Engineer: What is the target, and where is the site?

Analyst: It is a PqqD family protein from an Acidobacteriota bacterium. The site spans helices and neighbouring strands, mixing hydrophobic and charged side chains.

Engineer: The target sequence is: MKRKRNFLAMTPLRARDWNVGEDGRVRVLVPRYGSHRFGRWLAARVDRGPIRVRLDQTGSLVWKACDGTRNVAQIAEQVAPDLQAGSDEIHDRMSTYFRELEVSRFIRWQ

The starting binder, an antibody Fv, is: VH: EVQLVESGGGLVQPGGSLRLSCAASGFPSNLLRVHWVRQAPGKGLEWVASILPYRGSTYYADSVKGRFTISADTSKNTAYLQMNSLRAEDTAVYYCARRELLVPKYYWGQGTLVTVSS VL: DIQMTQSPSSLSASVGDRVTITCRASQSIGNRLAWYQQKPGKAPKLLIYSASRLDSGVPSRFSGSRSGTDFTLTISSLQPEDFATYYCQQNDLFLTTFGQGTKVEIK

The predicted pose of the binder on its target:
């Protein structure tokens, strides 16, 4: 079986608009869908914006680092002080987090 | 405080339907992956279904595939399990479970009992 | 699919005994394993996550370890409140699977 991709050497890039709230946490902006005319009209009257996906404090730090200039190993080093965990645990957490972001189309790989 | 509250359990005849709900509150993040896990009387824990709400990706155990449908309403921070064509072997306590993204531990509700009996 | 093979299925022990429970994953899962305690009529209670990290408020007599795909839960000195069923769980976001459980009974 061929070796799985070298996850730590992969470079993530944010693929969604986002902003930071007053609490310092990231909100990832996910477009609402419902492209038919009635659905769009109704959404405009009662709910005017994208879905705001709030990340926790540590997830926000990782997200901010996903600017296309750092690989996963570098991001892990950057956020390690905030995680208070051993290297192997940090890499496992990063693997899980980035898999979720990728499946959700929040990031892409360069 | 982080809370998960299941509801919708009850007594139902074979072939019947029930809809379970799992309401979440107090989580630091609302990026939600939710699991349903069940436990038949005197038996072990069995994973049933999972959902990734923002992609609509759903996953099912073979024992329930085609009969159960998991869904979520992210605006209400609530997940659902629609159970159709219920069988006696579906009798169990149904738990919802959810974990945060970078903290790799699950939080569990108290469970809701589903009894499938004539 | 990842299978979790837990052993033994049951054991009898006395207060003060050292108890060891094992789980084997069918393929590598890194440290993505949790241990739970469950008493009758209650939801599972988390003991250990990330293979060896003790959850807040869990007594230090509980510990977890990993060697490759083999995982161990140890209770160093069994207490009356520790008689329960214990489960391992493969702790992935996409899918989760459980061992069959180990019932720890008073001798």
């Amino acid at each position: 079986m061929k070796r799985k991709r070298n996850f730590l050497a992969m470079t993530p890039l944010r693929a969604r608009d986002w902003n930071v709230g007053e609490d310092g946490r990231v909100r990832v902006l996910v477009p609402r869908y419902g492209s038919h005319r009635f659905g769009r009209w109704l959404a405009a009257r009662v709910d005017r914006g994208p879905i705001r996906v709030r990340l926790d404090q540590t997830g926000s730090l990782v997200w901010k680092a996903c600017d296309g200039t750092r690989n996963v190993a570098q991001i892990a080093e950057q956020v390690a002080p905030d995680l208070q965990a051993g290297s192997d645990e940090i890499h496992d957490r990063m693997s899980t987090y980035f898999r979720e972001l990728e499946v959700s189309r929040f990031i892409r790989w360069q | 405080e982080v809370q998960l509250v299941e509801s919708g359990g009850g007594l139902v005849q074979p072939g019947g339907s029930l809809r379970l709900s799992c309401a979440a509150s107090g989580f630091p993040s609302n990026l939600l992956r939710v699991h349903w896990v069940r436990q038949a009387p005197g038996k072990g824990l069995e994973w049933v279904a999972s959902i990734l709400p923002y992609r609509g990706s759903t996953y099912y155990a073979d024992s329930v595939k085609g009969r159960f449908t998991i869904s979520a309403d992210t605006s209400k921070n609530t997940a659902y399990l629609q159970m159709n064509s219920l069988r006696a072997e579906d009798t169990a306590v149904y738990y919802c479970a959810r974990r945060e993204l970078l903290v790799p531990k699950y939080y569990w509700g108290q469970g809701t009992l589903v009894t499938v009996s004539s | 699919d990842i299978q979790m093979t837990q052993s033994p299925s049951s054991l009898s022990a006395s207060v003060g005994d050292r108890v060891t429970i094992t789980c084997r994953a069918s393929q590598s899962i890194g440290n993505r394993l949790a241990w739970y305690q469950q008493k009758p009529g209650k939801a599972p209670k988390l003991l250990i996550y990330s293979a060896s990290r003790l959850d807040s408020g869990v007594p230090s007599r509980f510990s977890g370890s990993r060697s490759g795909t083999d995982f161990t839960l140890t209770i160093s000195s069994l207490q009356p409140e520790d008689f329960a069923t214990y489960y391992c769980q493969q702790n992935d976001l996409f899918l989760t699977t459980f061992g069959q459980g180990t019932k720890v009974e008073i001798k």

How should I read the results?

Analyst: Every structure and outcome is computed, with no laboratory measurement behind it. Numbering is sequential along each chain. Binder residues are marked HC (heavy chain) or LC (light chain); unmarked ones are the target's. Each round is compared with the parent, the best design so far.

Engineer: Is the LC N31Y/F94I variant predicted to bind more strongly?

Analyst: Yes, and it becomes the parent. In CDR-L1, LC Asn31 hydrogen-bonds to Asp92, whereas tyrosine lays its ring against Asp88 and Glu89. LC Ile94 gives up the phenylalanine's contacts with Arg99 and Val103. The tyrosine's broad surface may help, but neither substitution is isolated here.

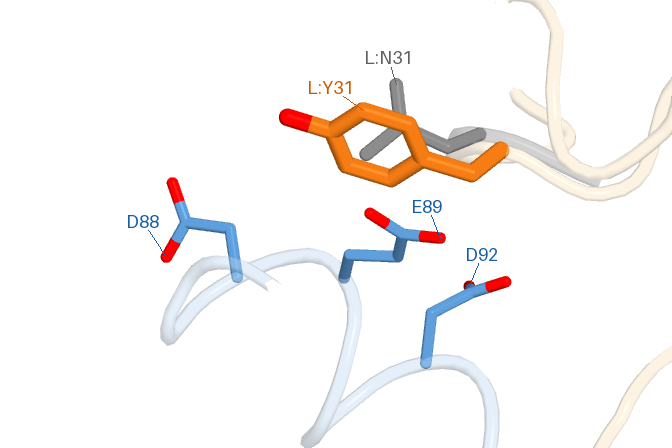
LC N31Y beside Asp88, Glu89 and Asp92, with the old side chain gray, the new one orange and target residues blue. These views use one predicted model apiece and draw its polar contacts as dashes; some don't hold up in repeat predictions, and the text doesn't count them.

Engineer: Will the target be bound less tightly after HC L102G/V103S with LC R53N?

Analyst: Yes, far less tightly in the prediction, so the parent stays. In CDR-H3, HC Leu102 nestles among Thr58, Val62, Arg93, Met94 and Tyr97. Glycine cannot fill that pocket, and the pose shifts. HC Ser103 only grazes Asp56, and LC Asn53 reduces a salt bridge with Glu89 to a hydrogen bond. The emptied pocket is the likeliest cause.

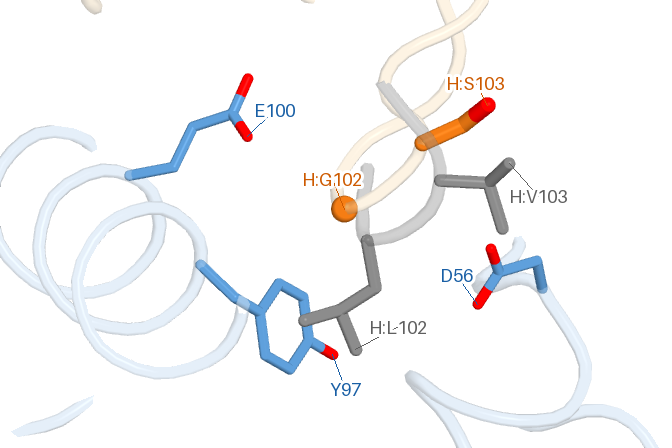
HC L102G/V103S near Asp56, Tyr97 and Glu100, with the old binder laid onto the new pose.

Engineer: Does HC L31F with LC Y31S/L93I weaken binding?

Analyst: No, predicted binding looks unaffected, and the parent stays. HC Phe31 keeps the leucine's contacts and also reaches Tyr97, Glu100, Leu101 and Ser104. LC Ser31 trades ring packing for a hydrogen bond to Asp92, while LC Ile93 touches Thr96 instead of Arg99. Gains and losses may cancel.

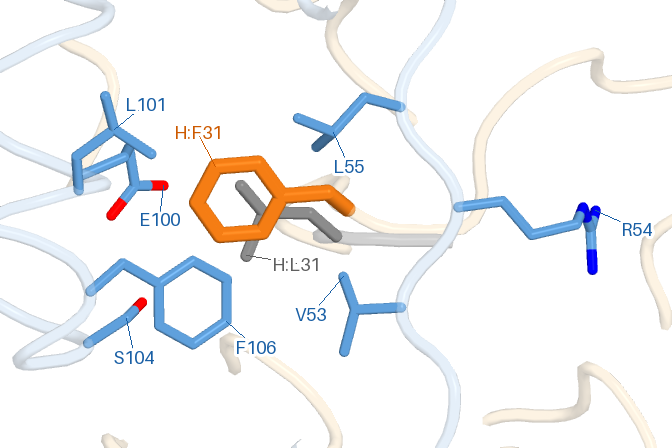
HC L31F among Val53, Leu55, Glu100, Leu101, Ser104 and Phe106.

Engineer: Does HC N30D/Y54G/L102G weaken or strengthen the association?

Analyst: It is predicted to weaken it and is dropped. HC Asp30 gains salt bridges to Arg32 and Arg52, but HC Gly54 loses the tyrosine's packing on Ile51 and Val53. HC Gly102 again vacates the pocket, and the pose moves. The new charge pairs apparently cannot compensate.

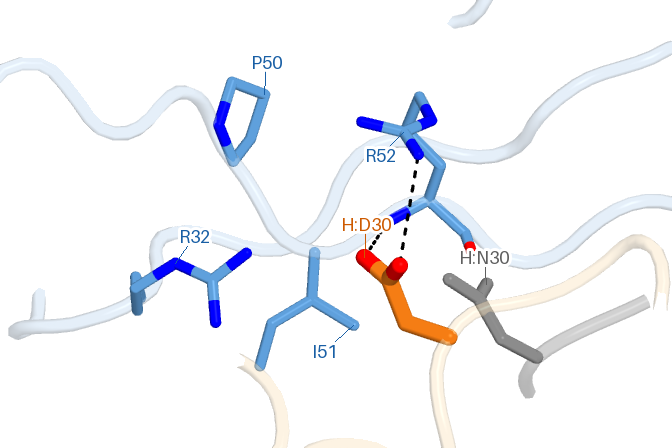
HC N30D near Arg32, Ile51 and Arg52, with the old binder laid onto the new pose.

Engineer: Imagine the parent with only HC S57F. How would its affinity compare?

Analyst: Predicted affinity is roughly unchanged, so it is not kept. In CDR-H2, HC Ser57 has no lasting contact, while phenylalanine reaches Val103. That contact may be too peripheral to matter.

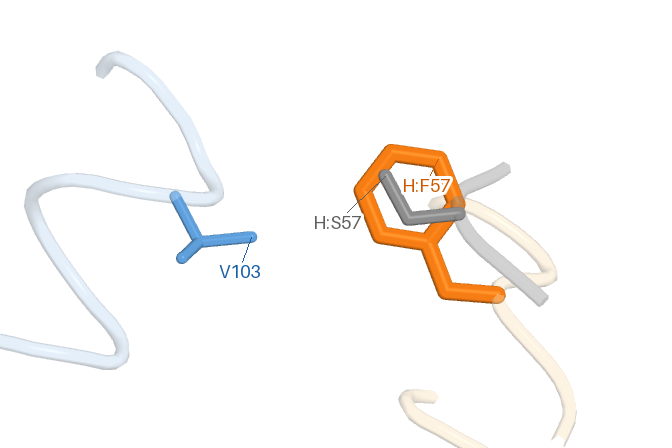
HC S57F beside Val103.

Engineer: With LC R53N alone, is binding tightened or loosened?

Analyst: Seemingly neither, by the prediction, and the parent stands. In CDR-L2, LC Arg53 pairs with Glu89 but sits near the positive Arg93. Asparagine hardly reaches either, perhaps shedding attraction and repulsion together. This points to the HC substitutions as the main problem in round two.

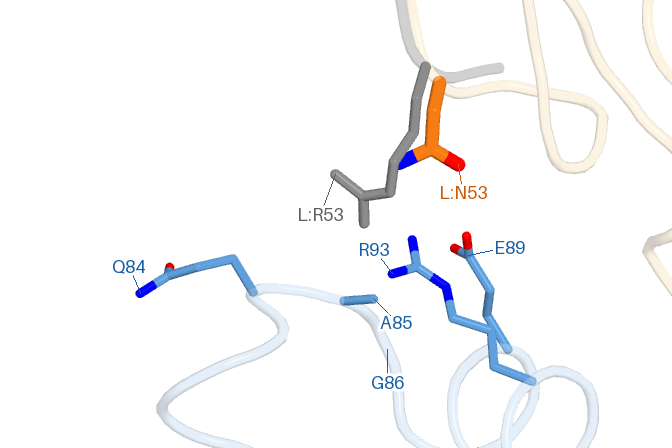
LC R53N near Gln84, Ala85, Glu89 and Arg93.

Engineer: Is HC L102M with LC G30S/R53N predicted to bind more strongly?

Analyst: No, more weakly, so it is dropped. HC Met102 retains the leucine's pocket contacts and adds a backbone hydrogen bond to Asp56. LC Ser30 and LC Asn53 hydrogen-bond to Asp92 and Glu89 respectively, though the salt bridge goes. These contacts do not explain the decline well.

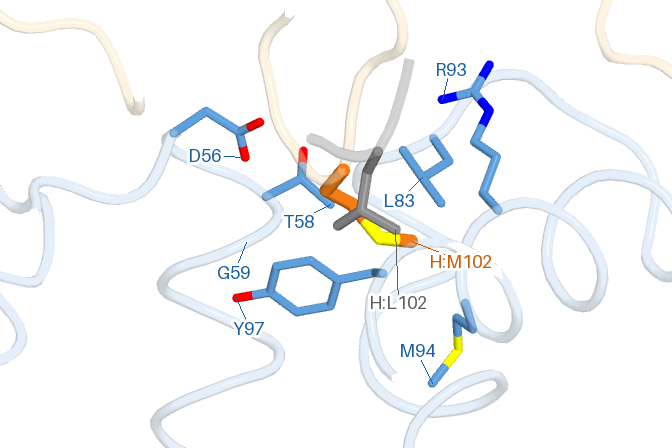
HC L102M among Asp56, Thr58, Gly59, Arg93, Met94 and Tyr97.

Engineer: Will the target be bound less tightly after HC Y54S?

Analyst: No, the prediction is tighter binding, making this the parent. HC Tyr54 rests on Ile51 and Val53, whereas serine hydrogen-bonds to Ser104. Elsewhere, HC Glu100 gains a salt bridge to Arg25. A small hydroxyl side chain may let the loops settle better, and this substitution earns the gain alone.

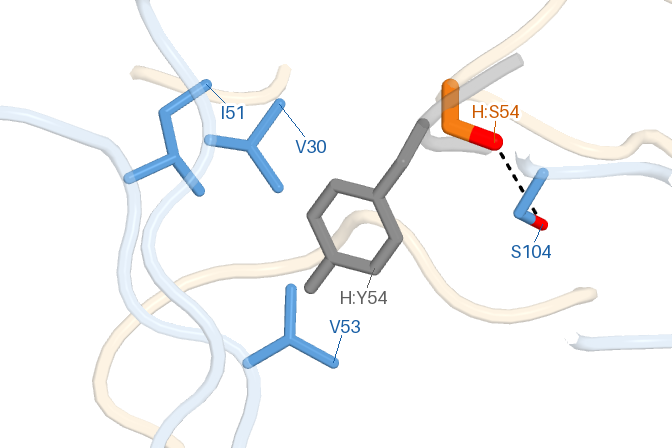
HC Y54S near Val30, Ile51, Val53 and Ser104.

Engineer: Does LC L93M weaken binding?

Analyst: No, computed binding is about the same, and the parent stays. Leucine and methionine both lie against Thr96 and Glu100, so this CDR-L3 position seems to accept either.

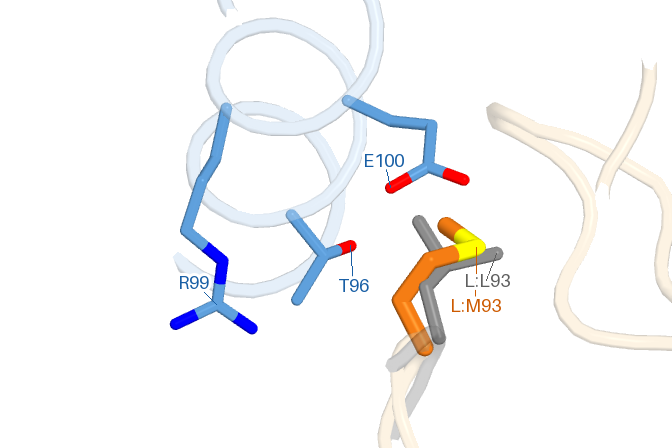
LC L93M beside Thr96, Arg99 and Glu100.

Engineer: Does HC R33Y with LC R53G/L93I weaken or strengthen the association?

Analyst: It weakens it greatly in the prediction and is dropped. HC Tyr33 replaces a salt bridge to Glu100 with a hydrogen bond and packing. LC Gly53 loses the arginine's hold on Gln84, Ala85 and Glu89, and LC Ile93 keeps only Thr96. The HC Ser54 bond to Ser104 also disappears, so the blame cannot be assigned.

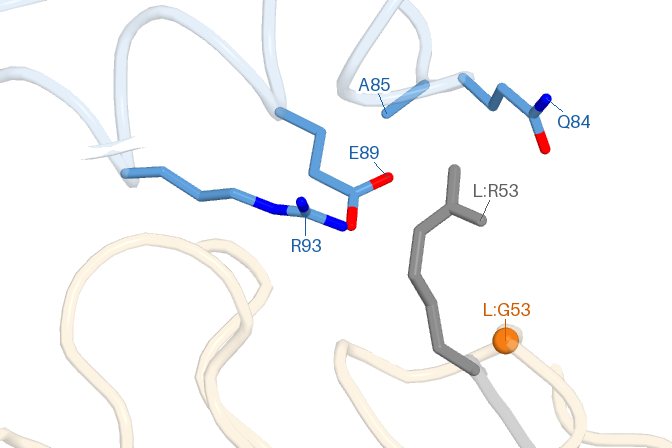
LC R53G near Gln84, Ala85, Glu89 and Arg93.

Engineer: How would affinity compare with HC L102F/V103D and LC D55Q?

Analyst: Predicted affinity is higher, and all three carry forward. HC Phe102 occupies the leucine's pocket and extends to Leu83. HC Asp103 keeps the valine's backbone bond to Asp56, and LC position 55 has no lasting contact either way. A fuller pocket is a plausible reason, though it is not isolated.

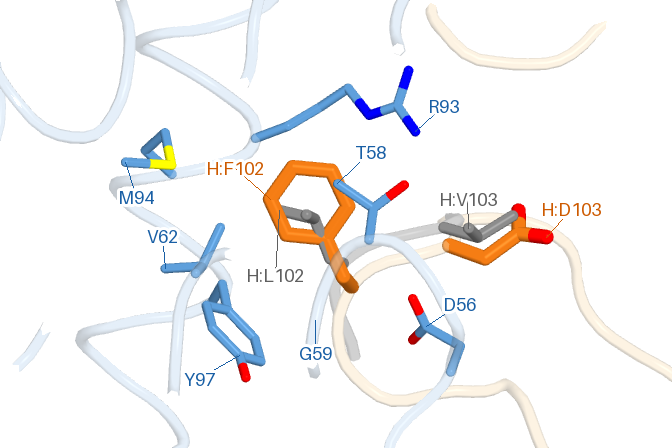
HC L102F/V103D among Asp56, Thr58, Val62, Arg93, Met94 and Tyr97.

Engineer: With LC Y31N, is binding tightened or loosened?

Analyst: Greatly loosened, by the prediction, so the tyrosine stays. Its ring covers Asp88, Glu89 and Asp92, while asparagine offers only a hydrogen bond to Asp92. Broad coverage of this acidic patch seems valuable in this parent. Serine's tolerance in round three may reflect the substitutions accompanying it.

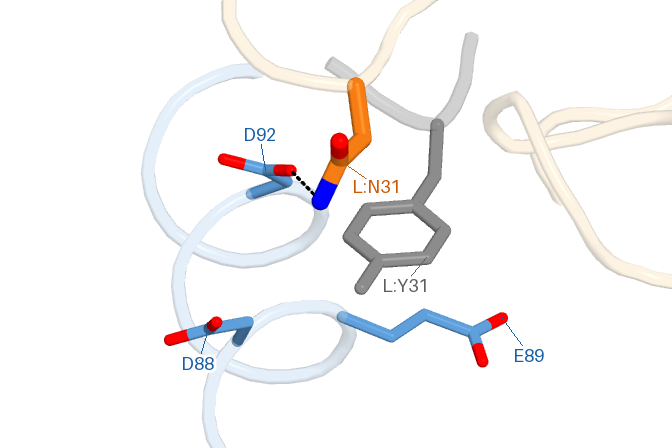
LC Y31N beside Asp88, Glu89 and Asp92.

Engineer: Is HC L101I with LC I29T/G30S predicted to bind more strongly?

Analyst: No, far more weakly, and the parent stands. HC Leu101 packs against Tyr97, Glu100 and the target's own Leu101, while isoleucine contacts Leu55 and Tyr97. The pose shifts, and HC positions 101 and 102 lose their backbone bonds to Asp56. Both LC positions lose faint contact with Asp92. Isoleucine's branching near the backbone may disturb CDR-H3, but it is not tested alone.

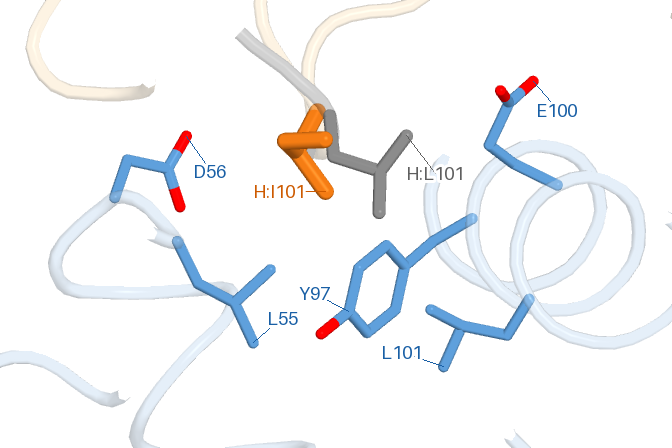
HC L101I among Leu55, Asp56, Tyr97, Glu100 and Leu101.

Engineer: Will the target be bound less tightly after HC R33Y/P53L/P104I?

Analyst: No, more tightly in the prediction, and this becomes the parent. HC Tyr33 again exchanges the Glu100 salt bridge for a hydrogen bond and packing. HC Leu53 just brushes Ile51, and HC Ile104 grazes Thr96 instead of resting on Arg93. HC Asn30 gains backbone bonds to Arg52 and Arg54, so removing prolines may let the loops adjust. No single substitution gets the credit, but the tyrosine seems unlikely to explain round ten alone.

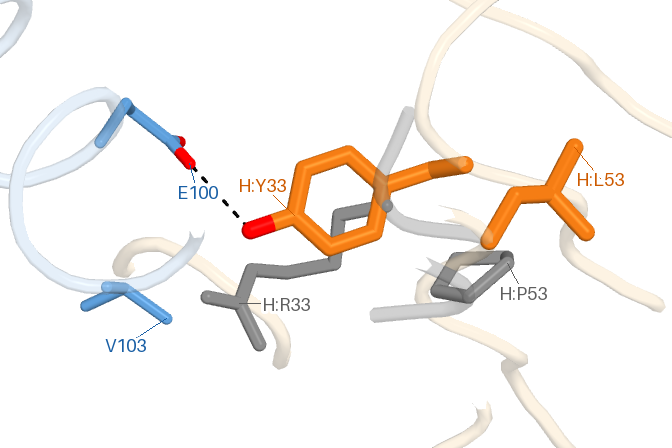
HC R33Y/P53L near Glu100 and Val103.

Engineer: Does HC E100D/L101W/F102D weaken binding?

Analyst: Yes, severely in the prediction, and it is dropped. The variant cannot be placed reliably, so its contacts are unknown. In the parent, HC Glu100 pairs with Arg25 and Arg54, HC Leu101 lies against Tyr97, and HC Phe102 fills the pocket. Shortening the first, enlarging the second and charging the third could each disrupt the fit.

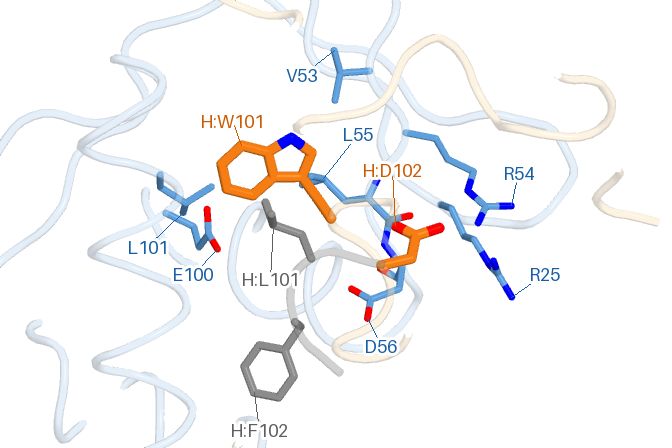
HC L101W/F102D near Val53, Leu55, Asp56, Glu100 and Leu101, with the variant laid onto the earlier design's pose.

Engineer: Does HC P28I/L52N/D103Y weaken or strengthen the association?

Analyst: It is predicted to weaken it greatly, so the parent stays. HC Tyr103 packs on Thr58, Leu83 and Arg93 but gives up the aspartate's salt bridge to Arg93. HC Asn52 gains a hydrogen bond to Ser104 as HC Ser54 loses its own. HC position 28 makes no lasting contact either way. The new packing may not repay the lost polar contacts.

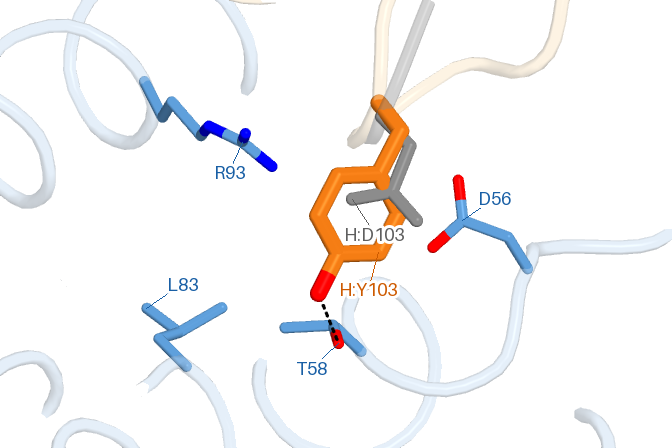
HC D103Y among Asp56, Thr58, Leu83 and Arg93.

Engineer: Which design is best overall?

Analyst: The one from round fourteen, carrying HC R33Y/P53L/Y54S/L102F/V103D/P104I and LC N31Y/D55Q/F94I. Its modelled interface is confident, and it is predicted to bind far better than the start.

Its sequence is: VH: EVQLVESGGGLVQPGGSLRLSCAASGFPSNLLYVHWVRQAPGKGLEWVASILLSRGSTYYADSVKGRFTISADTSKNTAYLQMNSLRAEDTAVYYCARRELFDIKYYWGQGTLVTVSS VL: DIQMTQSPSSLSASVGDRVTITCRASQSIGYRLAWYQQKPGKAPKLLIYSASRLQSGVPSRFSGSRSGTDFTLTISSLQPEDFATYYCQQNDLILTTFGQGTKVEIK

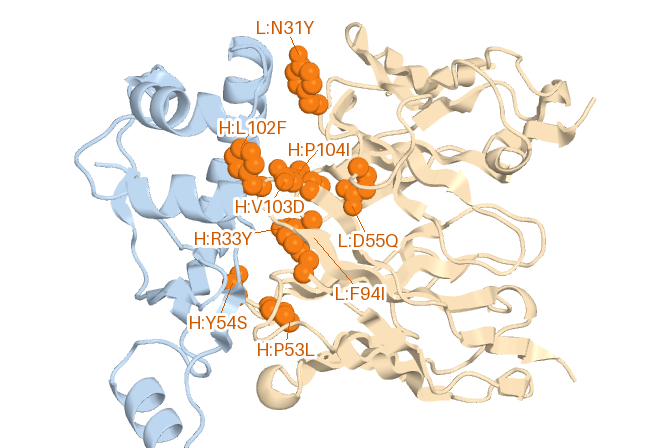
The final complex, with the target pale blue, the binder pale orange and side chains that differ from the start as orange spheres.

Engineer: What does this target want from a binder?

Analyst: The predictions favor a large hydrophobic side chain at HC 102, with phenylalanine filling the pocket around Val62, Leu83, Met94 and Tyr97. Around it, the best design has HC Leu101 against Tyr97, HC Glu100 reaching Arg25 and Arg54, and HC Asp103 paired with Arg93, though none is tested alone. The clearest individual preferences are tyrosine at LC 31, over the acidic patch, and serine at HC 54, bonded to Ser104.

The predictions disfavor combinations that empty or charge the pocket, or that reshape its flanking CDR-H3 residues. Extra contacts alone, as with HC Phe57, need not bring a gain.